The binder covers a largely aromatic and proline-rich surface on a CdiI immunity protein domain-containing protein from Mixta, formed by helices and two adjoining loops. It is a nanobody (VHH), numbered sequentially along its chain rather than by an antibody scheme. All structures and outcomes here are computational predictions, judged at the interface and not measured.

Target sequence: MSNENYPSMREFFDIIWGPTSSDSFGFSYPEMVSTYINSVGRDEYLDYIIADIDKFLKEHPENASASVAFDALFSLPGFSLRFPPTLTVFLTWLSSYLKELAQQ

Starting nanobody: QVQLQESGGGLVQPGGSLRLSCAASGSTSNIFAMGWYRQAPGKQREQVATIVTETITDYADSVKGRFTISRDNAKNTVYLQMNSLKPEDTAVYYCNAIKLLGGPDYEESWGQGTQVTVSS

Structure prediction before any mutation:
């Protein structure tokens, strides 16, 4: 049995922004996120995504090491560069935004 | 297509304060993040502070506790309050904006810069 880190975060990013993903989720990062979350529901899966992002940020507080770990998680060199202004700032925003969506 | 105009730079003594402003105009819808970068003579441009939306902030270690970034989305303006200024803060300060273009795409825009000089 493989030991996977951040499985809910990995699935979330693969679906919305992965290499086989469509741009049909929306125009902006908030729209893409809310469109997906509305399609799958605001149940405990949202809590698992938030928990994985927060865990990732806690374990990788510096953007350089976080970017290396993130790209390795997806086996996609440079994937972290798609999330401005830096990966760690983007993930901090994303966690905060998902928490807002969970309260609706 | 986002135009950025910095202001508030100048000459100040060590220990002094300055407040930089950067107003965005043009196609300003969907500005996701704004920030401040600086470049001293002979050095590479470095991040100083970044703000996403109005609350998520990030700072270079060299300015933490001394500089504060804030944003007024209604005015499409970002501010940098610089306290306890040191000679090593001397640089041209550039405003930056990240505008979302749809999908995962974004556009970076830069101002022309404002000079900050910290000297006795």
């Amino acid at each position: 049995m493989s030991n996977e880190n951040y499985p809910s975060m990995r699935e979330f990013f693969d679906i919305i922004w992965g290499p086989t993903s469509s741009d049909s989720f929306g125009f902006s990062y908030p729209e893409m996120v809310s469109t997906y979350i509305n399609s799958v529901g605001r149940d405990e899966y949202l809590d698992y995504i938030i928990a994985d992002i927060d865990k990732f940020l806690k374990e990788h507080p510096e953007n350089a090491s976080a970017s290396v770990a993130f790209d390795a998680l997806f086996s996609l060199p440079g994937f972290s560069l798609r999330f401005p202004p830096t990966l760690t700032v983007f993930l901090t925003w994303l966690s905060s935004y998902l928490k807002e969506l969970a309260q609706q | 297509q986002v135009q950025l105009q910095e202001s508030g730079g100048g000459l100040v003594q060590p220990g002094g304060s300055l407040r930089l402003s950067c107003a965005a105009s043009g196609s300003t819808s969907n500005i996701f993040a704004m920030g401040w970068y600086r470049q001293a003579p002979g050095k590479q441009r470095e991040q100083v502070a970044t703000i996403v939306t109005e609350t998520i902030t990030d700072y270079a270690d060299s300015v933490k506790g001394r500089f504060t970034i804030s944003r007024d989305n209604a005015k499409n303006t970002v501010y940098l309050q610089m306290n306890s200024l040191k000679p090593e803060d001397t640089a041209v300060y550039y405003c930056n904006a990240i505008k979302l273009l749809g999908g995962p795409d974004y556009e970076e825009s830069w101002g022309q810069g404002t000079q900050v000089t910290v000297s006795s």

Each variant is compared with the parent sequence, the best design up to that point. Mutations are always in the binder, and the residues they contact are the target's.

V52L/Y106V ranks far lower than the parent sequence. In the parent, V52 in CDR2 rests against target P85 and W93, while Y106 in CDR3 covers P84 and hydrogen-bonds to the L81 backbone. Valine cannot make that bond, but the variant has no reliable pose, so neither mutation can be singled out.

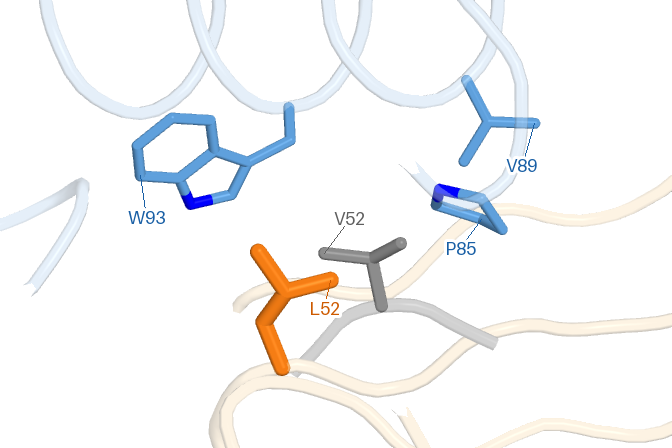
V52L beside target P85, V89 and W93, with the old side chain gray, the new one orange and target residues blue. The close-ups each come from a single predicted structure, whose polar contacts are dashed; the text goes by what most predictions agree on, which may be fewer bonds.

I98L, in CDR3, scores below the parent. Leucine meets target P84 and P85 as isoleucine does, but binder Y106 loses its bond to the L81 backbone. Moving the side-chain branch may disturb how the loop sits.

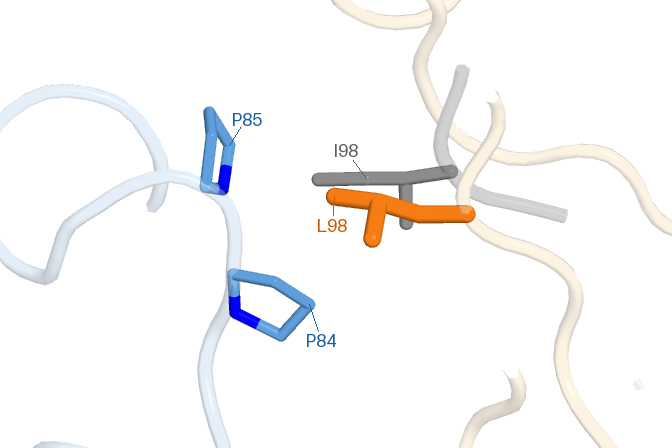
I98L with target P84 and P85.

N30D/I98V underperforms in silico. In CDR1, N30 grazes target F27 and S28, and aspartate grazes only F27. The shorter V98 keeps P84 but no longer reaches P85, and binder G102 loses its backbone hydrogen bond with F27. Either mutation could contribute.

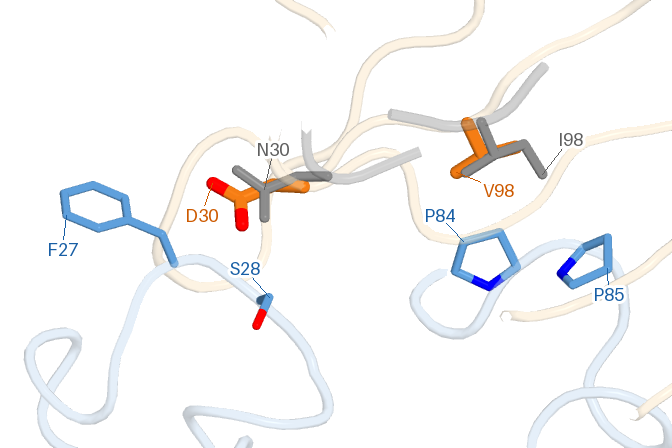
N30D/I98V with target F27, S28, P84 and P85.

I98T is expected to hurt. The smaller, more polar threonine touches target P84 but not P85. Together with the leucine result, this suggests that the two prolines suit both the reach and the shape of isoleucine.

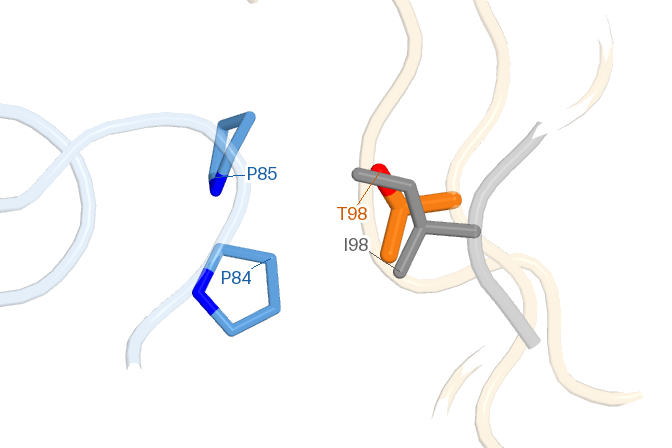
I98T with target P84 and P85.

A33E/G102K scores far below the parent. It puts charges at A33 in CDR1, which brushes target P85, and at G102 in CDR3, whose backbone bonds to F27. A carboxylate may be unwelcome beside the nonpolar proline, but no dependable pose emerges to show the cause.

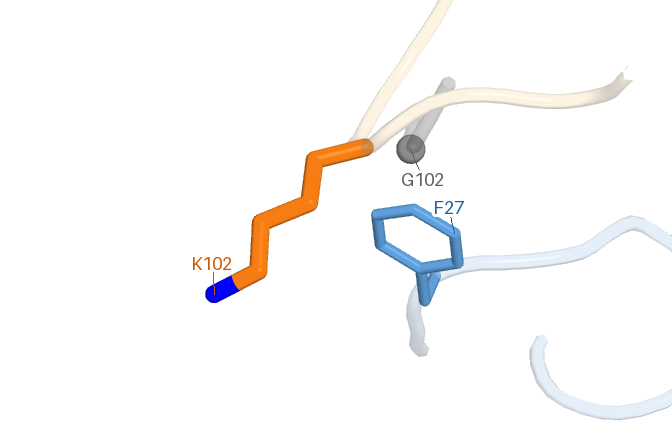
G102K near target F27, with the variant laid onto the parent's pose.

V52T/T53W ranks much lower. Both parent residues lie against target W93, and V52 also meets P85. Added polarity at 52 or bulk at 53 could spoil this fit, although the pose is too uncertain to tell.

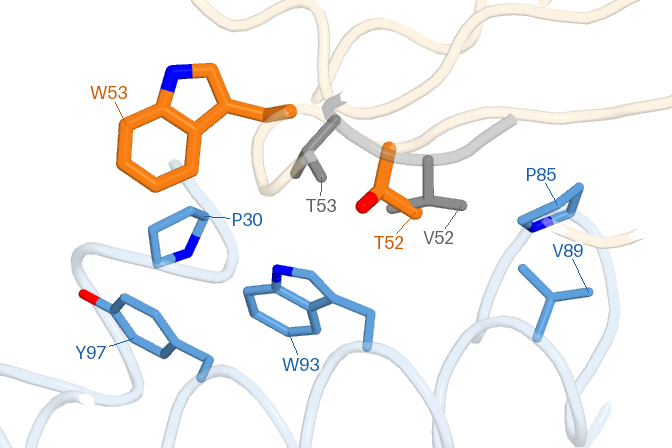
V52T/T53W with target P30, P85, V89, W93 and Y97.

G102V/Y106N outperforms the parent in silico. V102 keeps the backbone bond to target F27, adds one to G26, and packs against S24, F27, Y29 and M32. N106 retains P84 but gives up the L81 bond. Binder L100 trades S28 for P84, F90 and a backbone bond with Y29, while binder F32 leaves Y29 and P104 leaves R82. Closer CDR3 packing plausibly explains the gain, though the mutations are not separated. Both enter the parent sequence.

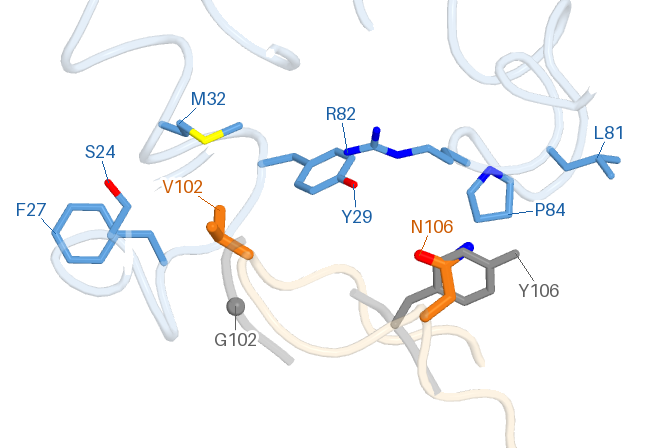
G102V/Y106N with target S24, F27, Y29, M32, L81, R82 and P84.

I56G/P104W is expected to hurt considerably. Glycine removes the CDR2 side chain that covers target T92 and W93, and in CDR3, W104 meets W17 and S22 where proline met F25. The pose shifts: binder G103 gains a backbone bond with F27, but L100 loses its Y29 bond and its P84 and F90 contacts. Binder D61 also approaches the like-charged target E62.

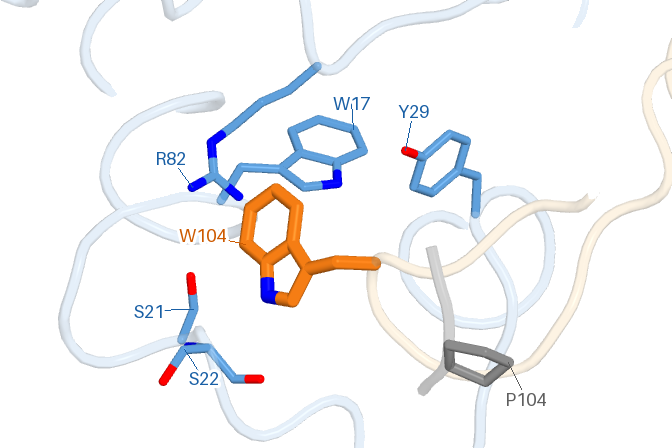
P104W with target W17, S21, S22, Y29 and R82, the old binder laid onto the new pose.

L100G/P104G ranks higher. G100 only skims target F27 and Y29, giving up leucine's packing and backbone bond, and G104 has no lasting contact in place of proline's with F25. Binder F32 now reaches Y29 and P84, and L101 moves from S28 to Y29, while A33 leaves P85 and V102 leaves S24. The glycines may let CDR3 settle and make room for F32. Both are carried forward.

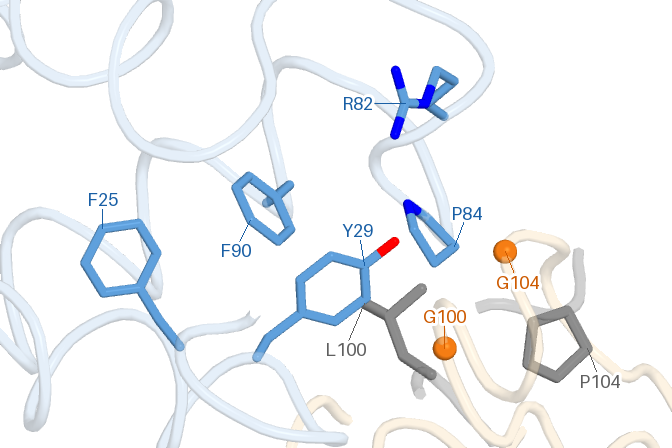
L100G/P104G with target F25, Y29, R82, P84 and F90.

N106F scores above the parent. By now N106 hydrogen-bonds to target Y29 and the R82 backbone as well as touching P84. Phenylalanine exchanges those bonds for packing on R82 and P84, whose aliphatic carbons suit an aromatic face. The backbones of binder G103 and G104 bond to R82 and Y29, respectively, and V102 packs on F27. These gains apparently outweigh F32 leaving P84 and L101 loosening from Y29 and M32. F106 joins the parent sequence.

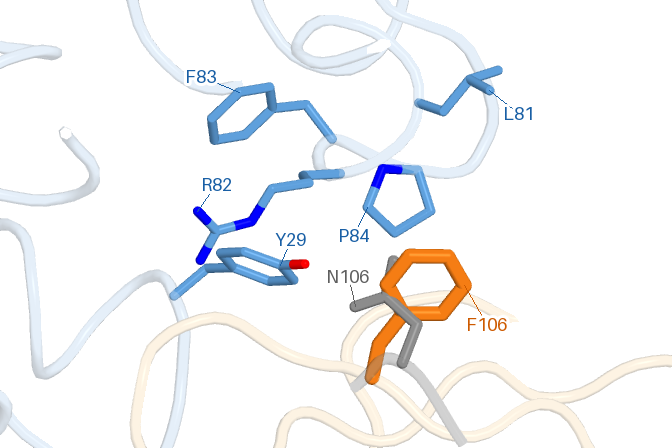
N106F with target Y29, L81, R82, F83 and P84.

G100L/V102R underperforms by a wide margin in silico. Where glycine skimmed target F27, L100 presses on S28 and Y29, and R102 lies against F27 as valine did. Elsewhere, binder N30 loses S28, F32 loses P30, and G103 loses its bond to R82.

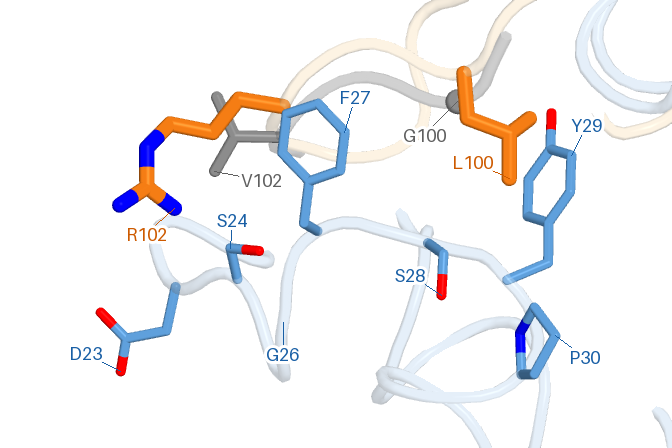
G100L/V102R with target D23, F27, S28, Y29 and P30.

T53N/I56R ranks far lower. N53 still touches target W93, and R56 still touches T92 and W93, but binder N30 loses S28 and the G103 bond to R82 disappears. An amide and a charge may be poorer covers for the tryptophan, though their separate effects are unknown.

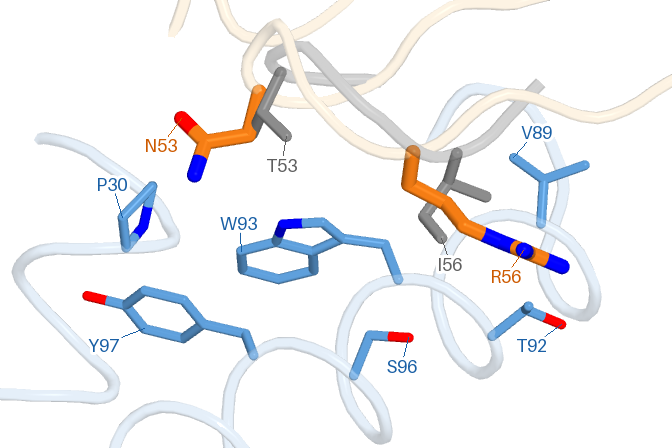
T53N/I56R with target V89, T92, W93 and S96.

G100L alone scores well below the parent. Leucine again packs on target S28 and Y29, with the same losses at binder N30, F32 and G103 as in G100L/V102R. It is thus enough to account for that large drop, probably because its bulk displaces neighboring contacts.

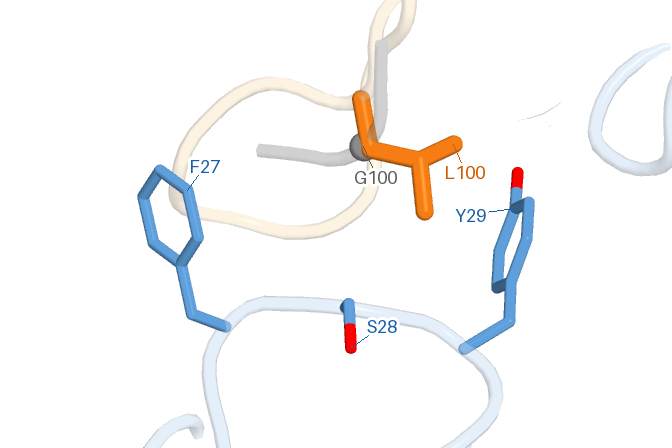
G100L with target F27, S28 and Y29.

V52T/G104A is expected to hurt substantially. T52 keeps target W93 but loses P85, and A104 merely brushes R82 instead of bonding to Y29 through its backbone. Binder A33 gains P85, but F32 leaves P30, T53 leaves W93, and E54 nears the like-charged target E100. The cost cannot be divided between the mutations.

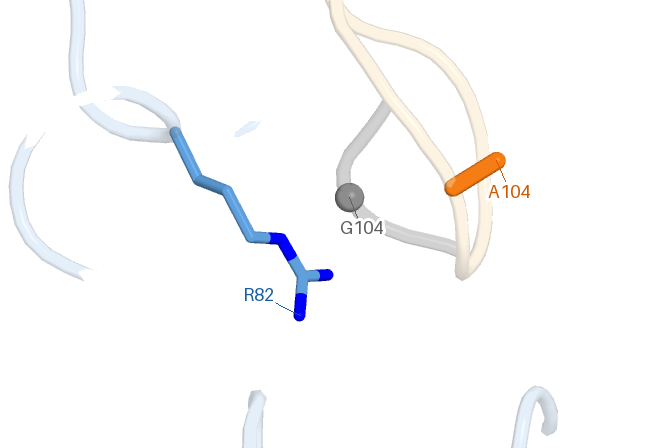
G104A near target R82, with the old binder laid onto the new pose.

L101I/G104N ranks about level with the parent. L101 scarcely meets target F27 and M32, whereas isoleucine packs on Y29 and M32 and forms a backbone bond with F27. N104 only grazes R82, and the bonds from binder 104 to Y29 and G103 to R82 are lost. Gains and losses may cancel, and the parent is kept.

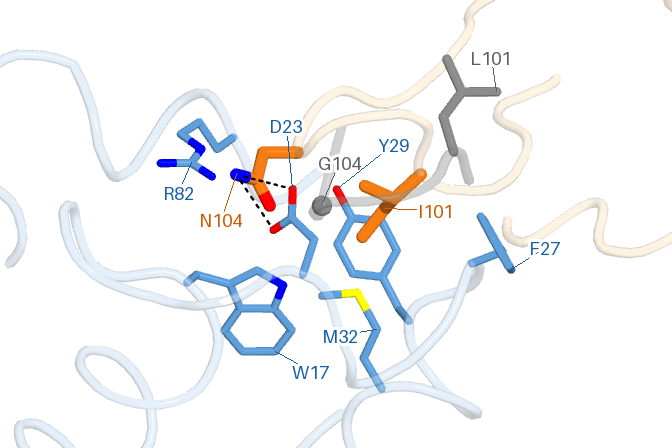
L101I/G104N with target F27, Y29, M32 and R82.

V102R/F106W makes little difference in silico. R102 stays on target F27 and adds a salt bridge to D23. W106 keeps P84 and swaps packing on R82 for a hydrogen bond to the L81 backbone. The new polar contacts bring no net benefit, perhaps because they compete with water, and neither mutation is adopted.

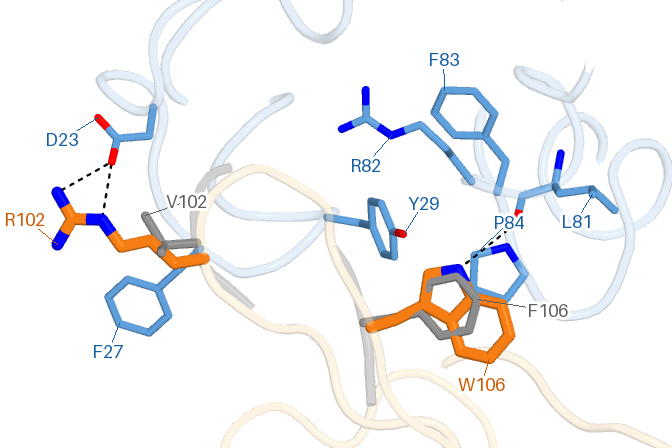
V102R/F106W with target D23, F27, L81, R82 and P84.

N30R/D58E scores far below the parent. R30 keeps target S28 and adds both F27 and a salt bridge to E31, while E58 in CDR2 touches V89 as aspartate did. Binder G104 loses its bond to Y29, but the contacts do not readily explain so large a fall.

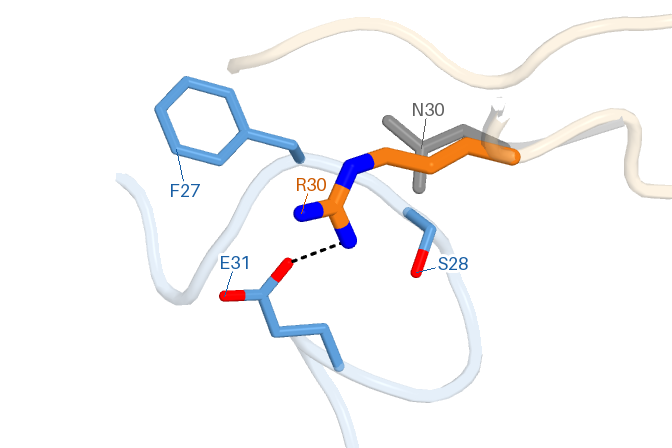
N30R with target F27, S28 and E31.

V102R alone scores about the same as the parent, which is retained. Arginine packs on target F27, here without a salt bridge, so its aliphatic stem may simply stand in for valine. This supports G100L as the harmful part of G100L/V102R.

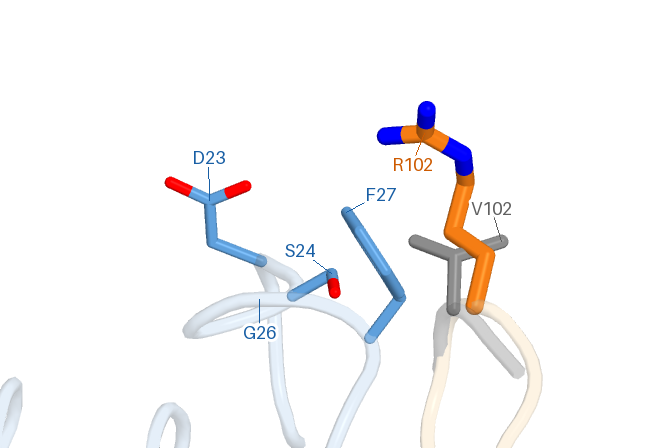
V102R with target D23, S24, G26 and F27.

The best design overall carries L100G/G102V/P104G/Y106F, all in CDR3. It ranks far higher than the starting nanobody, and its interface is predicted with confidence.

Final sequence: QVQLQESGGGLVQPGGSLRLSCAASGSTSNIFAMGWYRQAPGKQREQVATIVTETITDYADSVKGRFTISRDNAKNTVYLQMNSLKPEDTAVYYCNAIKGLVGGDFEESWGQGTQVTVSS

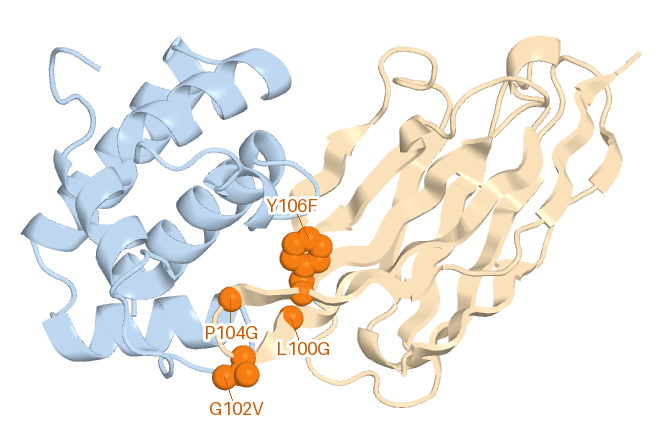
The whole final complex, with the target pale blue, the binder pale orange and side chains that differ from the start as orange spheres.

The predictions favor a binder that covers this target's aromatic rings and prolines with closely fitted, mostly nonpolar side chains. Binder F32 spans target Y29, P30, F90 and W93. In CDR2, T50 and V52 cover P85, and V52, T53 and I56 surround W93. Every variant altering 52, 53 or 56 ranks far lower, although always with a second mutation present. At the edges, binder N30 and D58 touch target S28 and V89.

In CDR3, the predictions favor isoleucine at 98 against target P84 and P85, glycine at 100, and an aromatic ring at 106 against P84. Position 102 accepts valine or arginine on target F27. G103 and G104 offer backbone bonds to target R82 and Y29, though N104 is tolerated alongside I101. The changes best avoided are leucine at 100, reshaping or shortening I98, and adding bulk or polarity over W93. Neither variant that gains a peripheral salt bridge, to target D23 or E31, improves predicted binding.